# Binding the end of a helix on interleukin-4

The end of a helix poses a mixed chemical problem: its exposed backbone needs hydrogen-bond partners, while nearby side chains offer surfaces to cover. This site on interleukin-4 combines the last helix, the chain terminus and a neighbouring loop, and the binder is an antibody Fv. All structures and binding outcomes here are computed predictions, with nothing measured in an assay.

Target: MRTFLLLVLTLVPVSESKLKIDEILLMEIIQSVNGILNGKGEKMDLDQFIPDIYETGHYSKKTLCQAGMALKGKIPSRSHLQRQLNAYAAYTGTGNCSVSTSGECTMKEFLEKTKACCHYLYSAQRT

Starting Fv: VH: EVQLVESGGGLVQPGGSLRLSCAASGFTISSYKIHWVRQAPGKGLEWVARIYADDGSTNYADSVKGRFTISADTSKNTAYLQMNSLRAEDTAVYYCARFGDEEEGNAFAYWGQGTLVTVSS VL: DIQMTQSPSSLSASVGDRVTITCRASQDIYTILAWYQQKPGKAPKLLIYSAAALASGVPSRFSGSGSGTDFTLTISSLQPEDFATYYCQQSSDLPLTFGQGTKVEIK

This is the structural model for those sequences.
Amino acid sequence: MRTFLLLVLTLVPVSESKLKIDEILLMEIIQSVNGILNGKGEKMDLDQFIPDIYETGHYSKKTLCQAGMALKGKIPSRSHLQRQLNAYAAYTGTGNCSVSTSGECTMKEFLEKTKACCHYLYSAQRT
Amino acid sequence: EVQLVESGGGLVQPGGSLRLSCAASGFTISSYKIHWVRQAPGKGLEWVARIYADDGSTNYADSVKGRFTISADTSKNTAYLQMNSLRAEDTAVYYCARFGDEEEGNAFAYWGQGTLVTVSS
Amino acid sequence: DIQMTQSPSSLSASVGDRVTITCRASQDIYTILAWYQQKPGKAPKLLIYSAAALASGVPSRFSGSGSGTDFTLTISSLQPEDFATYYCQQSSDLPLTFGQGTKVEIK
Repeated sequence: MRTFLLLVLTLVPVSESKLKIDEILLMEIIQSVNGILNGKGEKMDLDQFIPDIYETGHYSKKTLCQAGMALKGKIPSRSHLQRQLNAYAAYTGTGNCSVSTSGECTMKEFLEKTKACCHYLYSAQRT
Repeated sequence: EVQLVESGGGLVQPGGSLRLSCAASGFTISSYKIHWVRQAPGKGLEWVARIYADDGSTNYADSVKGRFTISADTSKNTAYLQMNSLRAEDTAVYYCARFGDEEEGNAFAYWGQGTLVTVSS
Repeated sequence: DIQMTQSPSSLSASVGDRVTITCRASQDIYTILAWYQQKPGKAPKLLIYSAAALASGVPSRFSGSGSGTDFTLTISSLQPEDFATYYCQQSSDLPLTFGQGTKVEIK
């Protein structure tokens, strides 16, 4: 559903310079994560382990790209969250986003930090 | 080395005008948002305005809207705060400031030394 | 606008004391909160960004915590150079807003 809203928004004329596609993508990711965490959205095993790409505490476009990479094989490739993270990485043109970390965290912790990263990037864009 | 240097402060009468400058070095101002933050004597910090010279977008605190105009001259690597219709409550030290790079998040890692504006009859 | 409320407004402490300053936001600012130290006649100095991350060159006795609306700055063992005024600041949304400040004085 939100992916279709993104397609409609991408058809808005370029002359509307205030329309920020990356901000819209970030808000859609936040909403997908909220739906997963509150049980009203996509179903996900929140207790499974995943590489802790946020262990350094740094949030960036690259970090969010790494989140999409870390989710591969952990969730369906057609999930809204996976597709939204891939779209953000493609839109922002983030480079090398290979995942290399020694630690793991739960999927729940990972999603909470992914949402925090999105809020950081959204605020950084506007402030 | 990133540096911000304010200038143009001074004594001005109510209703008067003054233009502050924020000269930047060690980075290109069009790549960053430049903020003005003020501090009245003995008081706390108040955000005033910001500019992003890349797209020309600006934002102002309600207390200064319509009276202050922030601008930038990228050829001089300098931001400006034009202050019109000055009031006694505009008396403050005015700082320009910039957020840090990704390592320092959405926080003012860089500040100038400040310039004092006194609005008094 | 997001209002930031610091507590206390001032405190007296001795060298070696553990000092705790709190900051509350009027709405959820996630972790997008900074702490600054300011000494008389000087510009503010960044201590903590993103609620808990230590800025470059800041001693490890400074720490930050919190998310959402409630945040804390802690100085684990107060040093003579830490007597100053401390400000929290949100950058989640414009206008950017600061707490009213907390003056830490020598007892």

Numbering is sequential along each chain. Binder residues carry VH or VL, and all others belong to the target. Each mutant is made from and compared with the template, the best design so far.

At the start, VH K33, VH H35 and VH N106 hydrogen-bond to the target backbone from Y120 to the terminal T127. VH F99, VL L94 and VL L96 surround T127, and VL Y30 rests against H119.

## The pocket around the chain terminus

VL L94Q is expected to be a much weaker binder. The leucine lies against T127, whereas the glutamine mutant cannot be placed reliably on the target. This suggests that the position needs a nonpolar side chain.

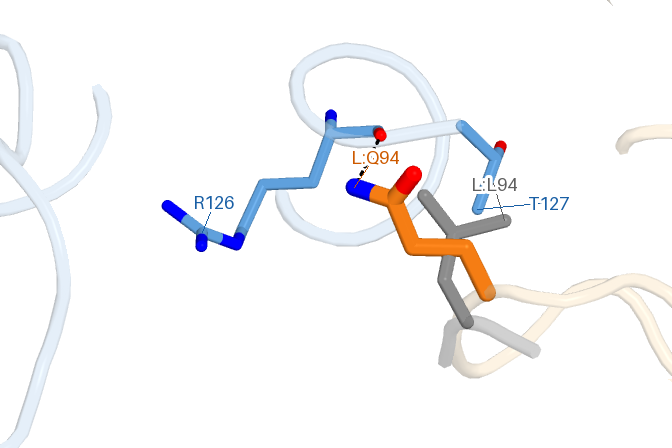
VL L94Q is shown with the old side chain in gray, the new one in orange, and target R126 and T127 in blue. Dashes in these pictures mark polar contacts in a single prediction; a bond that most other predictions lack is treated as absent in the text.

Together, VL Y30T, VL S91R and VL S92T leave predicted binding about the same. VL T30 still touches H119, and VL T92 keeps the backbone hydrogen bond to S123. VL R91 reaches further than the serine, bonding to T127 and the A124 backbone, but VH N106 loses its packing against A124. Gains and losses may cancel, and the template stays.

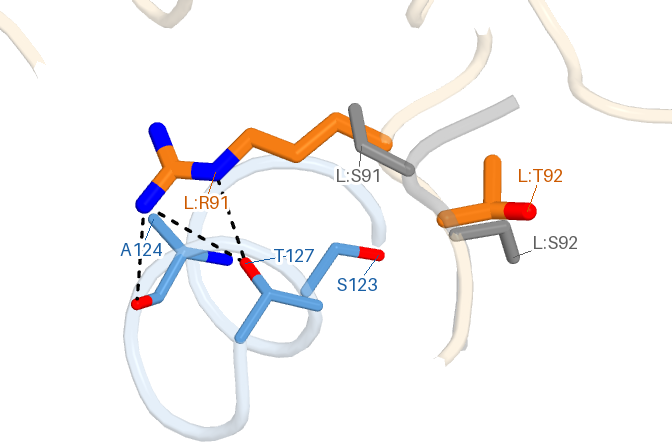
VL S91R and VL S92T appear beside target S123, A124 and T127.

For VH F99D, VH N106D and VL S91N, the predicted effect is strongly negative. In the template, VH F99 covers T127, VH N106 bonds to the Y120 backbone, and VL S91 only grazes the target. The mutant has no dependable bound arrangement. Acidic side chains may be poor neighbours for backbone carbonyls, though no single swap can be blamed.

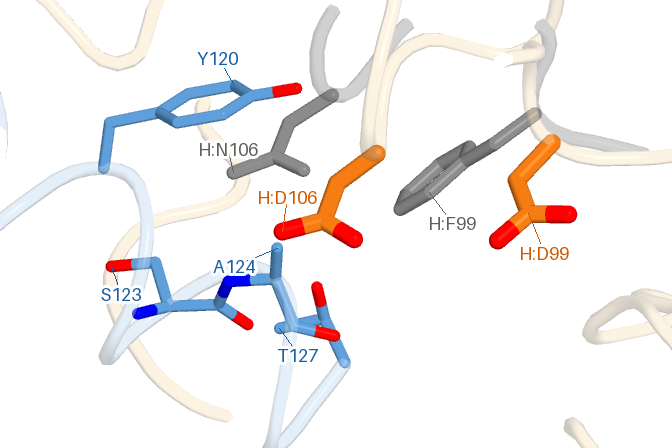
VH N106D and VH F99D are overlaid on the template's pose, near target Y120, S123, A124 and T127.

VL S92P has a negative predicted effect. The serine's backbone hydrogen bond to S123 gives way to glancing contact, plausibly because proline lacks an amide hydrogen and constrains the loop. New backbone bonds from the third VH loop to Y120 do not compensate, and the salt bridge from VH D55 to K20 disappears.

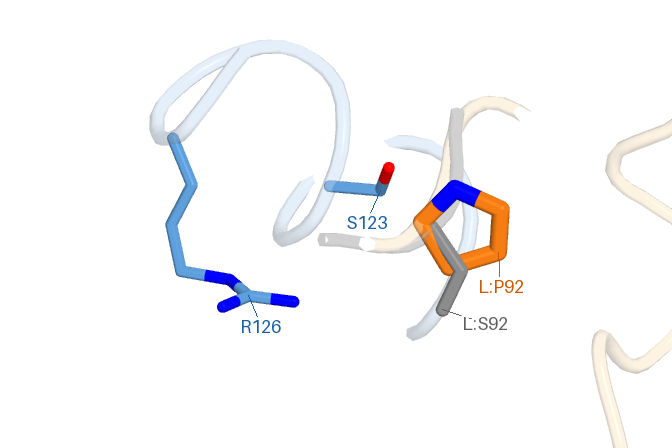
VL S92P is drawn with target S123 and R126.

## The helix face and the neighbouring loop

A mutant with VL Y30D, VL I32L and VL Y49S is expected to bind more weakly. VL D30 adds contact with A116 and a hydrogen bond to H119, VL L32 settles against H119 and Y120, and VL S49 gives up a faint contact with H58. Salt bridges also form from VL D28 to K115 and from VL D93 to R126. These mostly richer contacts do not explain the decline.

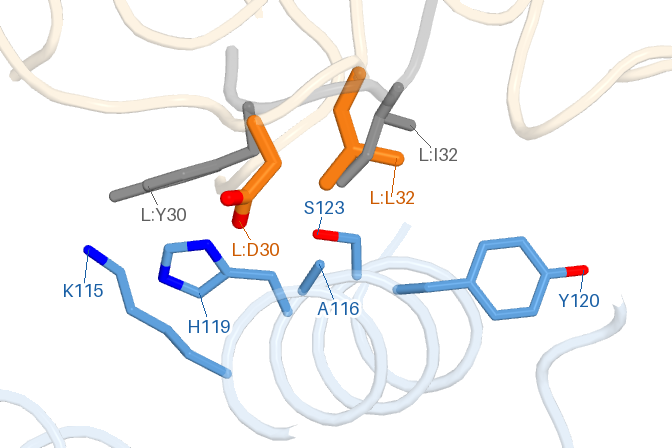
VL I32L and VL Y30D are shown with target K115, A116, H119, Y120 and S123.

With VH G105F, the predicted effect is negative. The glycine hardly reaches Y120, while the phenylalanine covers Y120, L121 and A124, and VH E103 gains a hydrogen bond to H58. The loop may need glycine's flexibility or small size more than the added packing.

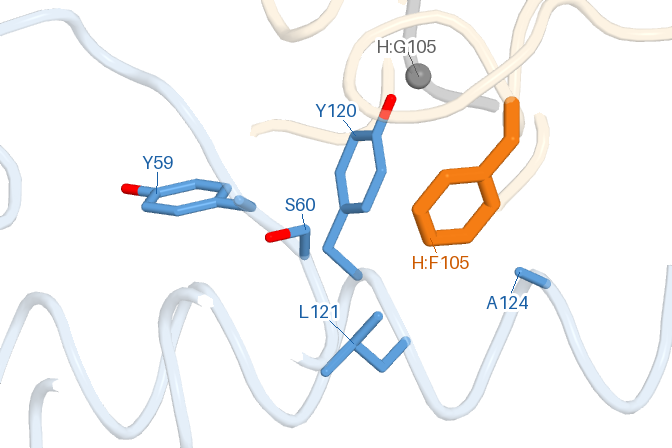
VH G105F is shown with the old binder overlaid on the new pose, near target Y59, S60, Y120, L121 and A124.

VL T31V is expected to be a stronger binder and becomes the template. The threonine has no lasting contact, but the similarly sized valine meets Y59 and A116. Trading a hydroxyl for a methyl probably suits this nonpolar patch between loop and helix. Elsewhere, VL I32 gains packing on Y120, VH E103 a backbone bond to Y120, and VH N106 a bond to the A124 backbone, while VH D55 loses its salt bridge to K20.

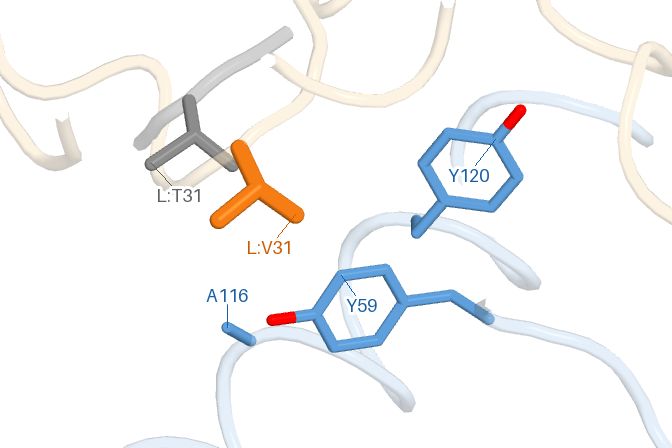
VL T31V appears with target Y59, A116 and Y120.

## The VH side of the pocket

The predicted effect of VH A53T is neutral, and the swap is not kept. Neither side chain holds a contact with the target. A backbone hydrogen bond appears between VL S91 and T127, without evident benefit.

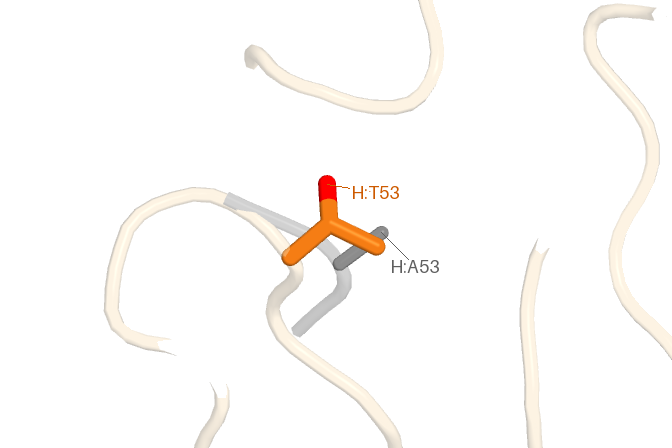
VH A53T is shown with no target residue close enough to draw.

VH F99K has a positive predicted effect and is carried forward. The phenylalanine only presses against T127, whereas the lysine hydrogen-bonds to it. A positively charged donor plausibly suits the oxygen-rich chain end, which would also fit the poor result of the mutant with aspartate here. VL I32 gains contact with S123 and the VL S91 backbone bonds to T127, although VH K33 loses its bond to A124 and VL V31 leaves A116.

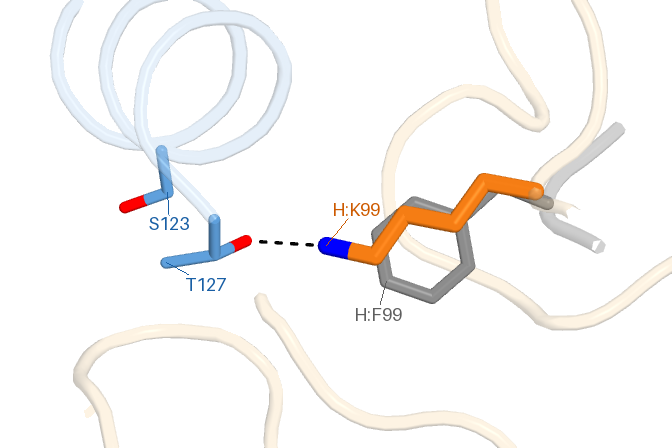
VH F99K is drawn beside target S123 and T127.

## The VL loops and the aromatic patch

Combining VL I32V, VL A55Q and VL S92Y is expected to give a stronger binder, and all three swaps enter the template. VL Y92 retains the backbone bond to S123 and adds both packing and a hydrogen bond with H119. The smaller VL V32 keeps Y120 but releases H119 and S123, and VL position 55 has no steady contact before or after. The tyrosine is a plausible contributor, but no mutant isolates it.

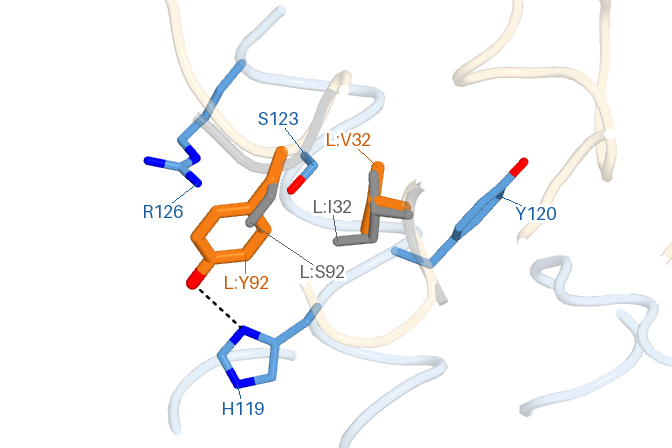
VL I32V and VL S92Y are shown with target H119, Y120, S123 and R126.

A weaker binder is expected from VL S50V. Valine preserves the packing on Y59 and Y120 but loses the serine's hydrogen bond to the G57 backbone. Neighbouring VL Y49 also lets go of H58, and VH N106 trades packing on S123 for a hydrogen bond. The small hydroxyl seems to help anchor the target loop.

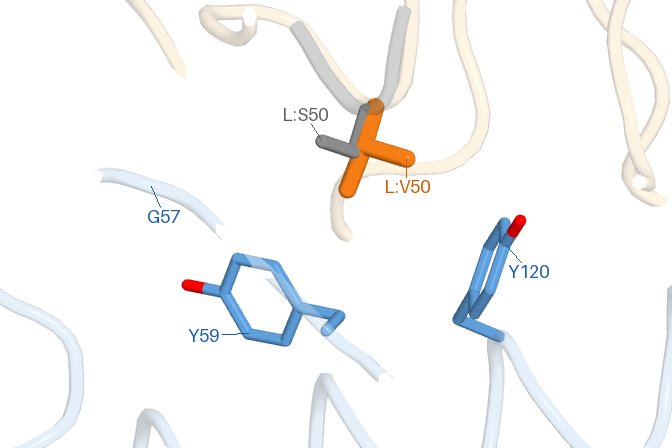
VL S50V appears beside target G57, Y59 and Y120.

## The last helical turn and its tail

The predicted effect of VH K33L, VH N106A and VL Y30N is strongly negative. The VH swaps remove side chains that bond to the backbone of Y120, A124 and Q125, and the VL swap removes a ring lying against A116 and H119. No trustworthy complex emerges. Lost backbone recognition is a likely cause, though the swaps cannot be separated.

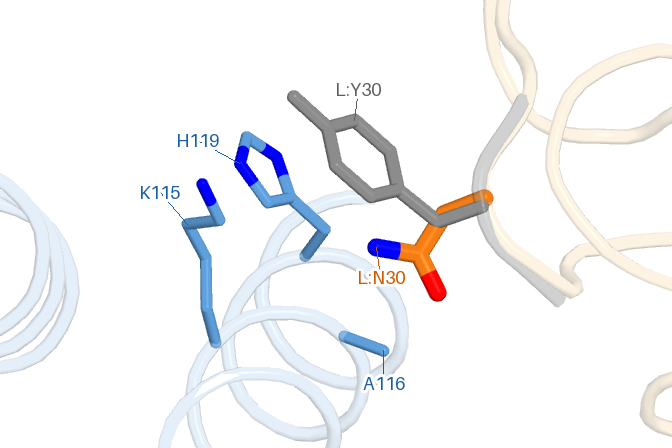
VL Y30N is overlaid on the template's pose, with target K115, A116 and H119.

VH E102F, VH E103T and VH N106V together yield a much weaker predicted binder. VH F102 stays peripheral, like the glutamate, and VH T103 keeps the backbone bond to Y120 while adding contact with S60. VH V106 packs on the same residues as the asparagine but loses its bonds to the Y120 and A124 backbone. That loss may outweigh small gains elsewhere, although removing two negative charges could also matter.

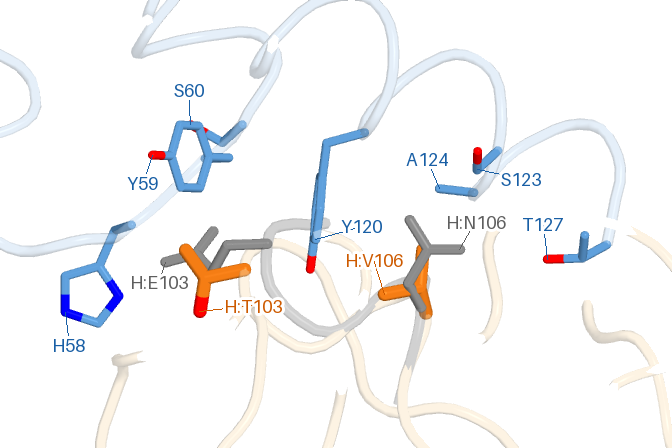
VH N106V and VH E103T are drawn with target residues including S60, Y120, S123 and A124.

On its own, VH N106R has a large negative predicted effect. The asparagine's backbone bonds and close packing shrink to a brush with Y120, and VL Y92 loses its backbone bond to S123. Arginine can donate hydrogen bonds but is probably too long for this space. With the aspartate, alanine and valine mutants, this points to a need for a compact, neutral donor.

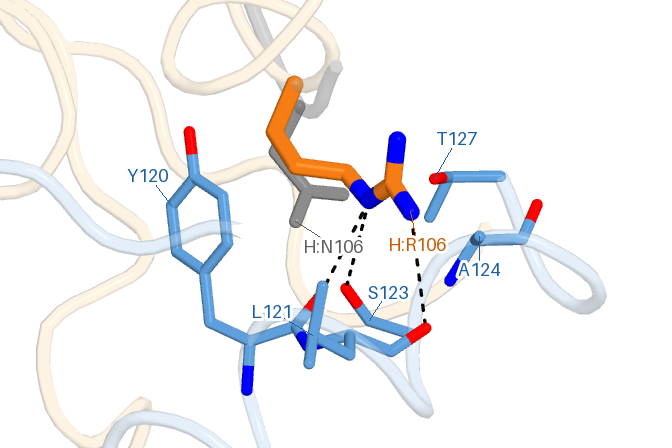
VH N106R is shown with target Y120, L121, S123, A124 and T127.

VL L94I is expected to bind about as well as the template, which is retained. Isoleucine rests against T127 just as leucine does. Set beside the glutamine result, this suggests that nonpolar character matters more here than branching.

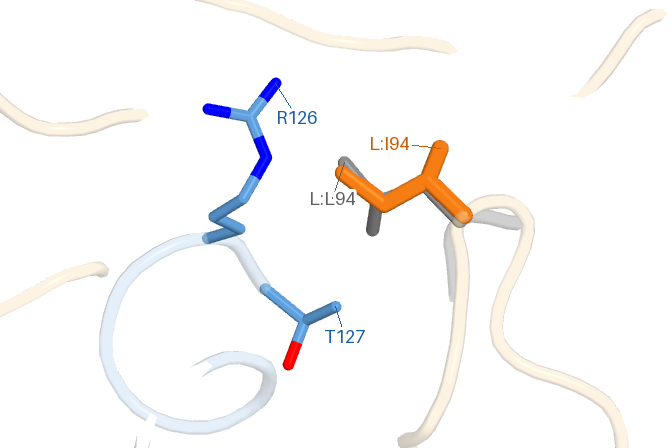
VL L94I appears next to target R126 and T127.

## What the site asks of a binder

The best design carries VH F99K, VL T31V, VL I32V, VL A55Q and VL S92Y. It is expected to be a much stronger binder than the starting Fv, and its interface is modelled with confidence.

Final Fv: VH: EVQLVESGGGLVQPGGSLRLSCAASGFTISSYKIHWVRQAPGKGLEWVARIYADDGSTNYADSVKGRFTISADTSKNTAYLQMNSLRAEDTAVYYCARKGDEEEGNAFAYWGQGTLVTVSS VL: DIQMTQSPSSLSASVGDRVTITCRASQDIYVVLAWYQQKPGKAPKLLIYSAAALQSGVPSRFSGSGSGTDFTLTISSLQPEDFATYYCQQSYDLPLTFGQGTKVEIK

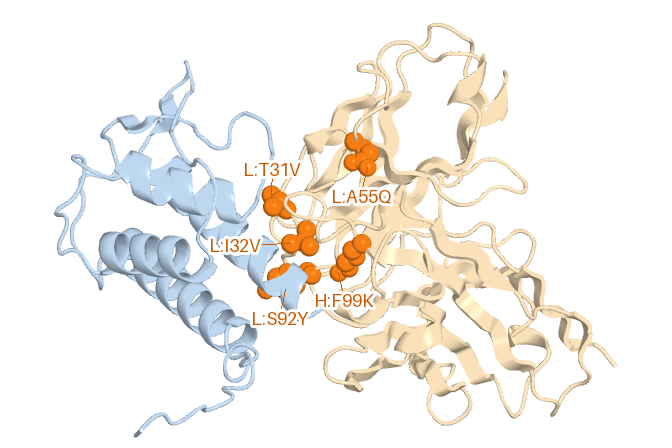
The whole final complex shows the target in pale blue, the binder in pale orange, and side chains that differ from the start as orange spheres.

The predictions favor hydrogen-bond donors around the helix end: asparagine at VH 106 and lysine at VH 99, alongside the retained VH K33 and VH H35. They also favor an aliphatic wall beside T127, with leucine or isoleucine at VL 94. Along the helix and loop, they prefer valine at VL 31 near Y59 and serine at VL 50 for the G57 backbone. Tyrosine at VL 92, against H119, is supported only together with VL V32 and VL Q55.

They disfavor glutamine at VL 94, proline at VL 92, valine at VL 50, a bulky ring at VH 105, and every tested mutant that replaces VH N106. Extra contacts alone do not reliably improve predicted binding, so the safer course is to preserve the bonds to the target backbone and fit the packing around them.